User: Which surface of the carrier domain-containing protein from Actinomycetes does this 92-residue minibinder cover?

Target: MTTQTREDISSELLTFIRESFLAGDPEGELDADTPLLELGILNSLNTATLIAHLGERFGVHVPLMDVTATTFKSVRTLSEIVHESLSRK

Starting binder: PTLREALEIARREVAREVGDDPELRARLDETYAIFQEEIDEALEEAGEAGAGSLAGQIDVLLERLGERADEPPDAVFPQMVVKFFELRRRLR

In silico complex, binder last:
Amino acid sequence: MTTQTREDISSELLTFIRESFLAGDPEGELDADTPLLELGILNSLNTATLIAHLGERFGVHVPLMDVTATTFKSVRTLSEIVHESLSRK
Amino acid sequence: PTLREALEIARREVAREVGDDPELRARLDETYAIFQEEIDEALEEAGEAGAGSLAGQIDVLLERLGERADEPPDAVFPQMVVKFFELRRRLR
């Protein structure tokens, strides 16, 4: 049916973050390489919201050991993790 | 379940992922204490607002936890919050 590429996942995550955490991103700050943690876009609660979304939208569980600054550094790193998780299923 | 019971269930589920890692167990203890405090406040606030259902209590809890969200994520706090997001979704 639908094949989720890393780019498709990235685009969906960008949309989710833009709408959920950035009020639509009117200043155009967000792209796949934007440092989410360094700019304060993700924090402890926003990260939880994003993790819950991954479970609901993609069926992906983020193991506790993977809840790290590296995983959530950017949409690019996060989409790679999600894509790899879906490939193993 | 009550909100306090939901916390105990969440604690046990996250503790299973923590295993024997002493640093993560210490973070779980700290996170649990934060949630206990915020749950006590959320129960009082929801009761005063007439939103005493479990769903209403969770909504207040999540709002209060959002006010603490200036910190970068650690491994434990987000996963505890996820348990309450999952529970809230089931109460539709």
């Amino acid at each position: 049916m639908t094949t989720q590429t890393r780019e498709d996942i990235s685009s969906e995550l960008l949309t989710f973050i833009r709408e959920s955490f950035l009020a639509g991103d009117p200043e155009g700050e967000l792209d796949a390489d934007t440092p989410l943690l360094e700019l304060g876009i993700l924090n402890s609660l926003n990260t939880a919201t994003l993790i819950a979304h991954l479970g609901e939208r993609f069926g992906v569980h983020v193991p506790l050991m993977d809840v790290t600054a590296t995983t959530f550094k950017s949409v690019r790193t996060l989409s790679e993790i999600v894509h790899e998780s879906l490939s193993r299923k | 379940p009550t909100l306090r019971e939901a916390l105990e269930i969440a604690r046990r589920e996250v503790a299973r992922e923590v295993g024997d890692d002493p640093e993560l167990r210490a973070r779980l203890d700290e996170t649990y204490a934060i949630f206990q405090e915020e749950i006590d406040e959320a129960l009082e606030e929801a009761g005063e607002a007439g939103a005493g259902s479990l769903a209403g209590q969770i909504d207040v809890l999540l709002e209060r936890l959002g006010e603490r969200a200036d910190e970068p994520p650690d491994a434990v706090f987000p996963q505890m919050v996820v348990k309450f997001f999952e529970l809230r979704r089931r109460l539709r």

Reply: It covers a largely nonpolar helical face, from target S44 through A48 and A52 to E56, and the neighbouring stretch around H61, L64 and V67. The binder's fourth helix supplies most contacts, joined by the preceding loop and E17 on the first helix. Every structure and every effect on binding described here is computed, not measured.

User: With that binder as the parent sequence, what does F77Y do?

Reply: Predicted affinity stays about the same. Binder F77, on the fourth helix, rests against target S44, and tyrosine does likewise, although binder P78 loses its own contact with that serine. The added hydroxyl finds no steady partner, and F77 stays.

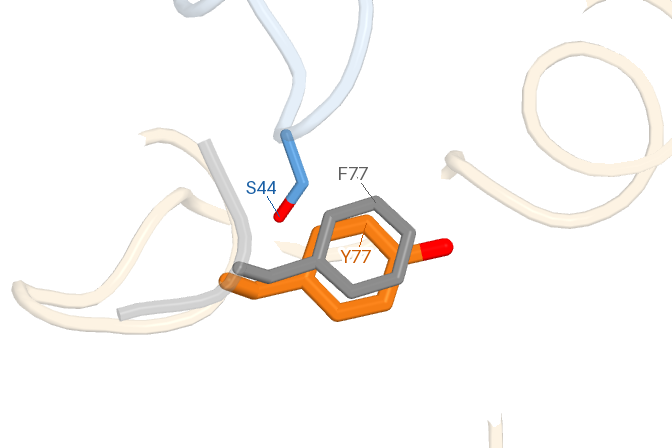
F77Y beside target S44, with the old side chain in gray, the new one in orange and target residues in blue. Each close-up shows one of several predicted models, with close polar atoms joined by dashes; a bond that most other predictions lack is treated as absent in the text.

User: What about V82L?

Reply: This variant is a poorer predicted binder. Binder V82, on the fourth helix, sits against target A48 and I51, whereas the leucine variant cannot be placed reliably. The longer side chain may not fit there, and the parent sequence keeps valine.

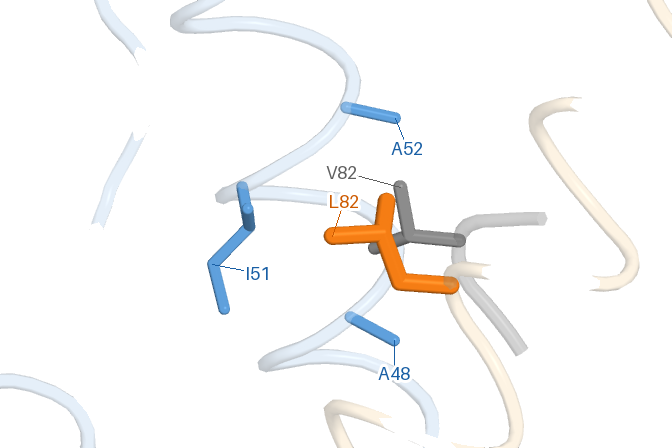
V82L with target A48, I51 and A52.

User: And L65I together with R89Y?

Reply: The pair is expected to hurt and is dropped. Binder L65, on the third helix, has no consistent target contact, while R89, on the fourth, forms a salt bridge with target E56. Tyrosine cannot supply that positive charge, a plausible cost, but the variant's position is uncertain and neither substitution is tested alone.

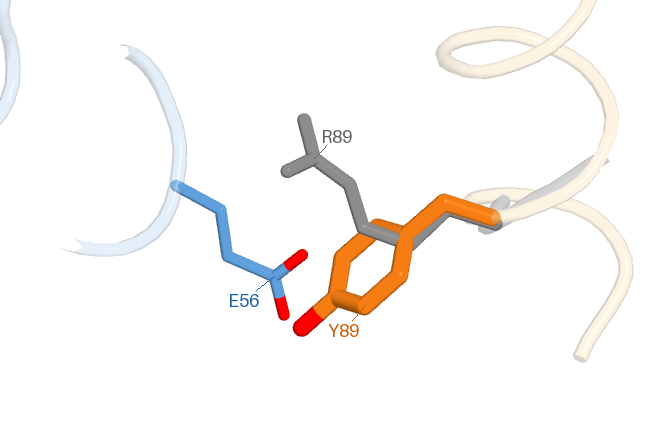
R89Y near target E56, with the variant overlaid on the parent's pose.

User: How do P73A and Q79L fare together?

Reply: They leave predicted binding essentially unchanged, and neither is kept. In the binder's loop, P73 touches target L37, N43 and T47, none of which alanine holds. On the fourth helix, leucine gives up Q79's hydrogen bond to the target V62 backbone, keeps V67 and adds L64. Binder A75 also gains target V67, while binder L24 leaves target L64. Gains and losses may cancel.

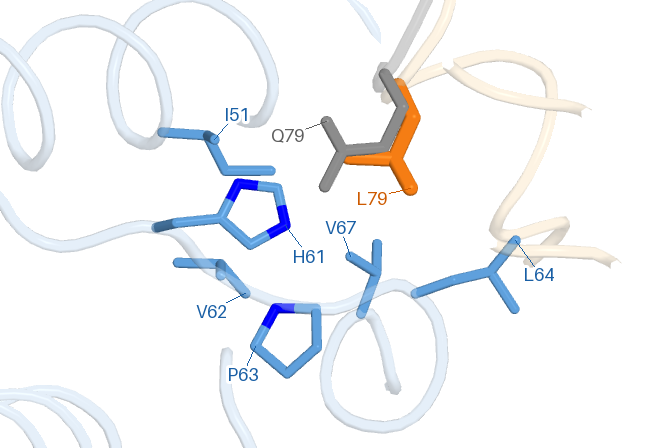
Q79L among target I51, H61, V62, P63, L64 and V67.

User: What happens with F85V?

Reply: It is expected neither to help nor to hurt, so F85 remains. This fourth-helix ring spans target L45, A48, T49 and A52, while valine reaches only A52. Binder P73 also loses target N43, and binder P78 loses S44 and T47. The ring's broad coverage apparently brings little net benefit.

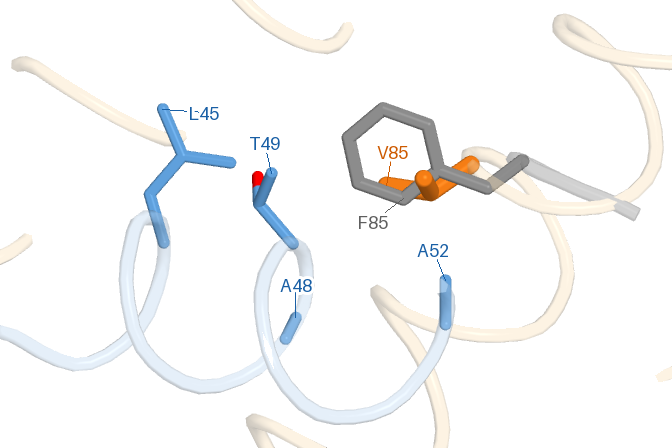
F85V with target L45, A48, T49 and A52.

User: And F85Y at the same position?

Reply: Predicted affinity is again about level, and the parent sequence stands. Tyrosine retains target T49 and A52 but not L45 or A48. Binder L24, P73 and P78 lose target L64, N43 and T47, respectively. The contacts do not explain why these losses cost so little.

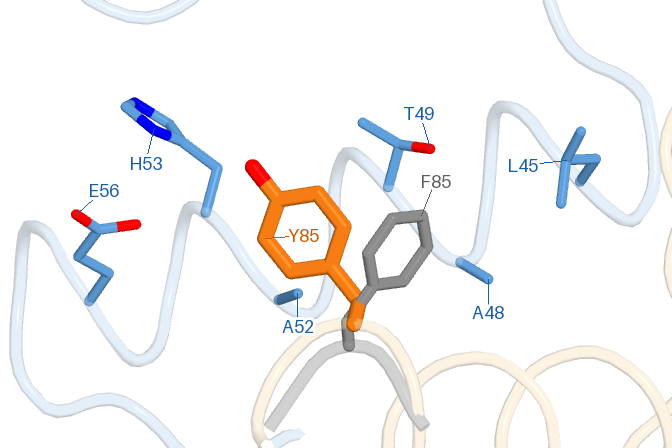
F85Y with target L45, A48, T49, A52, H53 and E56.

User: What does a step combining A69Y and A75I do?

Reply: It is predicted to weaken binding, so both alanines stay. Binder A69, in the loop, touches target N43 and hydrogen-bonds to it through its backbone, while A75, on the fourth helix, meets target L64. The variant has no dependable bound arrangement. Added bulk could crowd either site, but this step cannot say which.

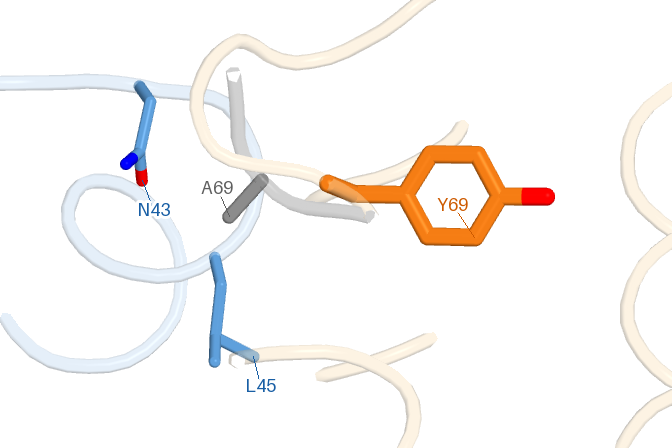
A69Y near target N43 and L45, with the variant superimposed on the parent's pose.

User: How about P73L with V81A?

Reply: Predicted affinity increases, and this becomes the parent sequence. Leucine in the binder's loop keeps target L37 and T47 and exchanges N43 for T68. On the fourth helix, V81 presses against target A48, whereas alanine only grazes L45 and A48. Binder L65 gains target L45 and binder V82 gains A52, though P78 loses target T47. Longer nonpolar reach from the loop and less bulk on the helix may improve the seating, but the credit belongs to the pair.

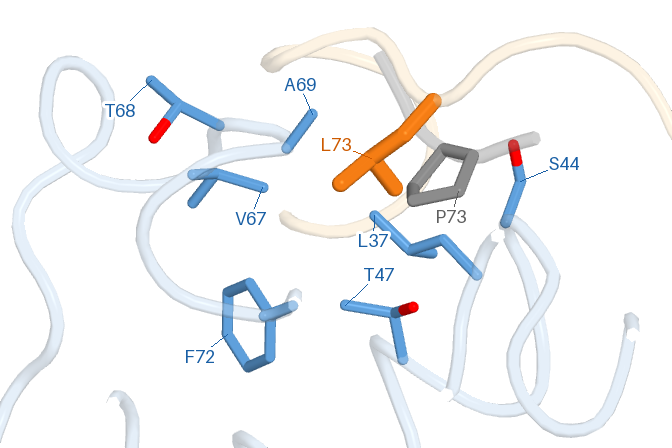
P73L among target L37, S44, T47, V67, T68, A69 and F72.

User: On that parent sequence, what does P78L do?

Reply: It makes little predicted difference and is not adopted. Binder P78, on the fourth helix, contacts target S44, A48 and V67, and leucine trades V67 for T47. Binder P72, L73 and A75 gain target N43, A69 and V67, respectively, while binder L65, L73 and F77 lose target L45, T47 and S44. The packing seems redistributed without being improved.

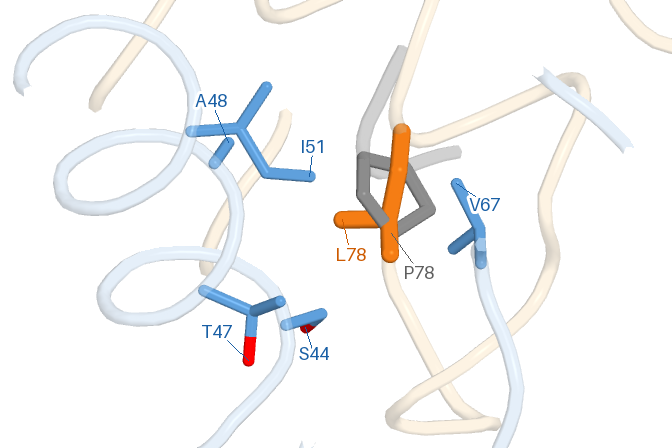
P78L with target S44, T47, A48, I51 and V67.

User: What about Q79L by itself?

Reply: The variant is a comparable predicted binder, and glutamine stays. Both side chains lie against target L64 and V67, but leucine cannot hydrogen-bond to the V62 backbone. New nonpolar contacts, from binder A69 to target L45 and binder A75 to target V67, may compensate.

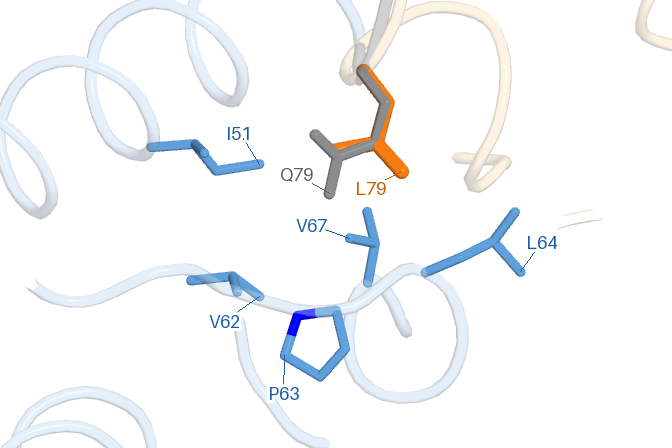
Q79L with target I51, V62, P63, L64 and V67.

User: And D70T?

Reply: Predicted binding holds steady. Binder D70, in the loop, has no lasting target contact, while threonine forms a backbone hydrogen bond to target S44. Such a bond may merely replace one with water, and the substitution is not carried forward.

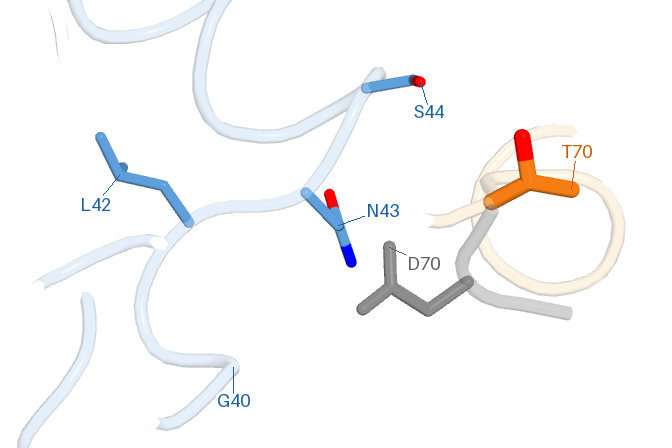
D70T near target G40, L42, N43 and S44.

User: What is the effect of A75W?

Reply: Predicted affinity decreases, so alanine remains. Its methyl group sits against target L64, while tryptophan loses that contact and meets V67 instead. The large ring probably cannot occupy the close-fitting space beside L64.

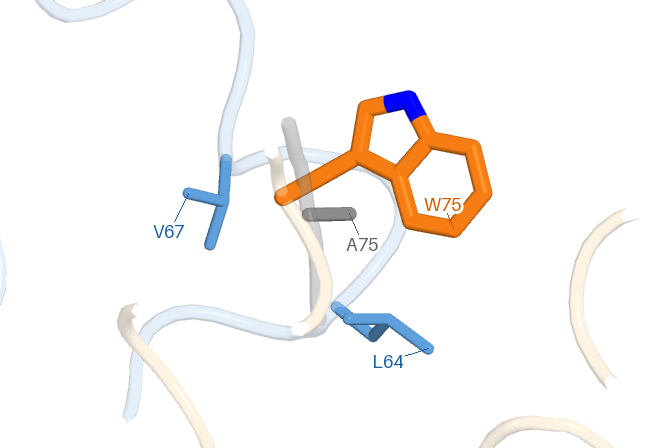
A75W with target L64 and V67.

User: How does V82L fare in the current parent sequence?

Reply: It is again predicted to weaken binding and is set aside. Valine touches target A48, I51 and A52, and leucine loses A48. Binder A69 gains a backbone hydrogen bond to target N43, and binder L73 and F77 reach target F72 and L45, but binder E17 loses its hydrogen bond to target H61. Such scattered changes suggest that the longer side chain shifts the whole binder.

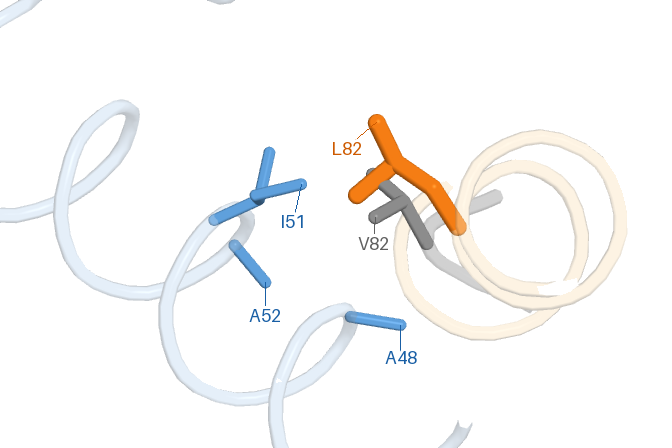
V82L beside target A48, I51 and A52.

User: What about V14W, on the binder's first helix?

Reply: That substitution is expected to hurt, and V14 stays. Valine only brushes target L64, whereas tryptophan lies against H61 and L64. Binder Q79 gains target I51, and binder L65 loses target L45. The contacts offer no clear reason for the decline.

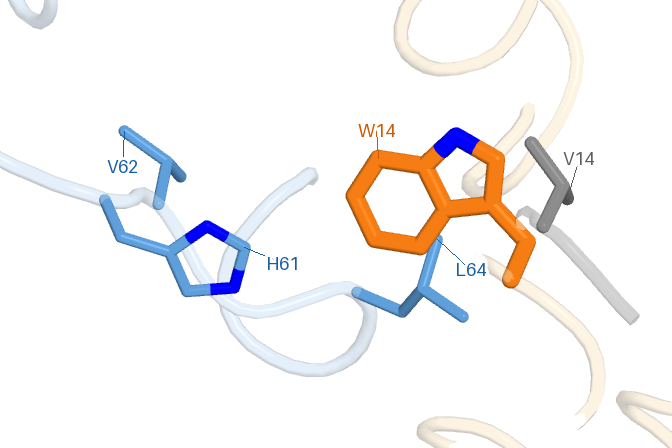
V14W with target H61, V62 and L64.

User: What does P78I do?

Reply: It gives a better predicted binder, which becomes the parent sequence. Isoleucine keeps proline's contacts with target S44, A48 and V67 and adds T47. Binder A75, E86 and R89 gain target V67, A52 and H53, respectively, while binder L65 loses target L45. Leucine at position 78 reaches T47 but gives up V67, so isoleucine's branching near the backbone may match this surface better.

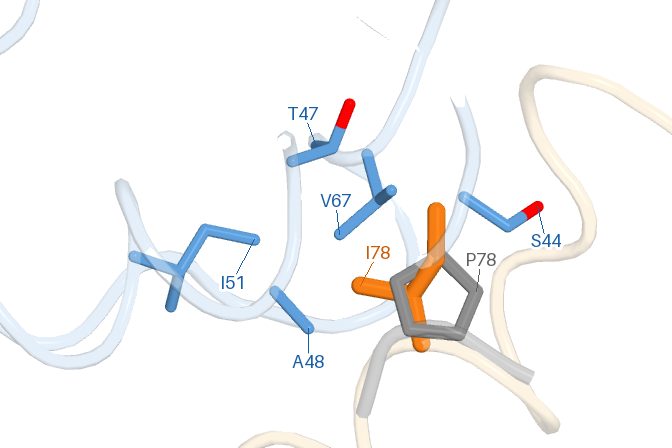
P78I with target S44, T47, A48, I51 and V67.

User: And I78P combined with V82M?

Reply: Predicted affinity decreases sharply, and the parent sequence is retained. Binder I78 covers target S44, T47, A48 and V67, with V82 against A48 and I51, but the variant has no trustworthy placement. Proline undoes the previous step, and methionine may be too long at 82, as leucine seems to be. Their shares of the loss cannot be separated.

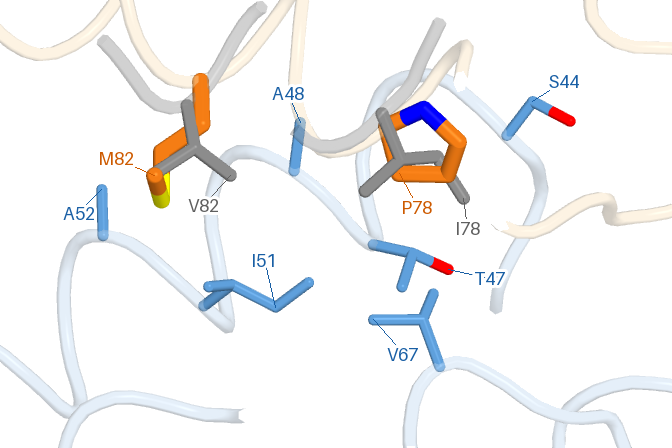
I78P and V82M with target S44, T47, A48, I51, A52 and V67.

User: How does A75L with F85Y turn out?

Reply: It is a far poorer predicted binder, and neither substitution is kept. Leucine touches target L64 and V67 just as alanine does. Tyrosine preserves phenylalanine's contacts with target L45, A48 and T49 and adds a hydrogen bond to T49. These contacts do not account for the loss. Crowding at binder position 75 would fit the other enlargements there, but it is not isolated here.

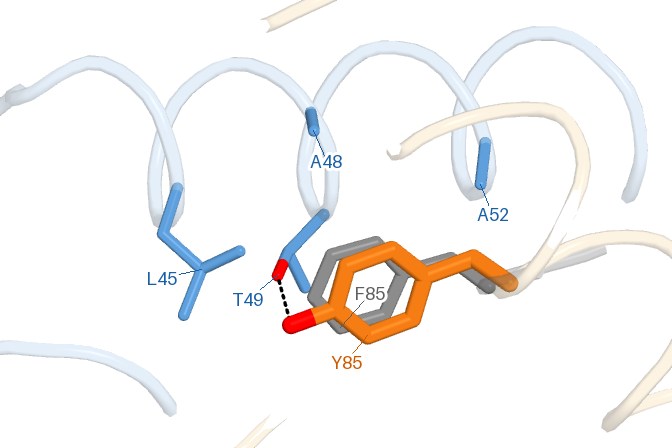
F85Y beside target L45, A48, T49 and A52.

User: What does F85V do in this parent sequence?

Reply: Here it is predicted to strengthen binding, and it is kept. The ring's contacts with target L45, A48 and T49 give way to valine against A52, which binder R89 stops touching. The contacts alone do not explain the gain. Since the same substitution is neutral in the starting binder, a compact side chain may suit the way the helix sits with L73, I78 and A81 present.

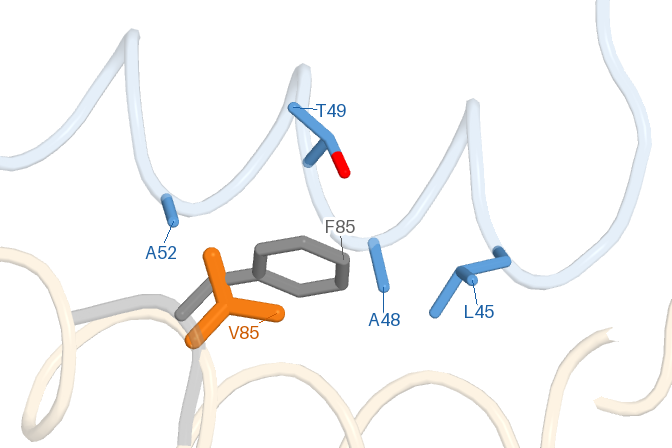
F85V beside target L45, A48, T49 and A52.

User: Which design comes out best overall?

Reply: The one carrying P73L, P78I, V81A and F85V. It is a far better predicted binder than the start, and its interface is modelled with confidence.

Final binder: PTLREALEIARREVAREVGDDPELRARLDETYAIFQEEIDEALEEAGEAGAGSLAGQIDVLLERLGERADEPLDAVFIQMAVKFVELRRRLR

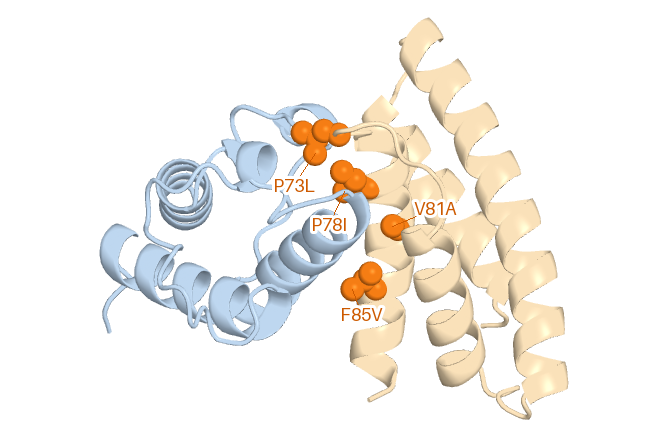
The whole final complex, with the target in pale blue, the binder in pale orange and side chains that differ from the start as orange spheres.

User: So what does this target want from a binder?

Reply: The predictions favor a closely fitting fourth helix with compact nonpolar side chains. That means isoleucine at binder position 78 over target S44, T47, A48 and V67, valine at 82 against A48, I51 and A52, and alanine at 75 beside L64 and V67. Leucine at 73, reaching target L37 and T68, is favored jointly with alanine at 81. With those in place, valine is preferred to phenylalanine at 85.

Polar contacts border this core. Binder E17 hydrogen-bonds to target H61 and the L64 backbone, and binder R89 and R92 form salt bridges with target E56, though none of these is tested alone. Binder position 79 accepts either glutamine or leucine.

The predictions argue against longer side chains at binder position 82, added bulk at 75 and tryptophan at 14, and more tentatively against giving up the charge at 89. They appear to favor matching the target's shape over simply adding contacts or hydrogen bonds.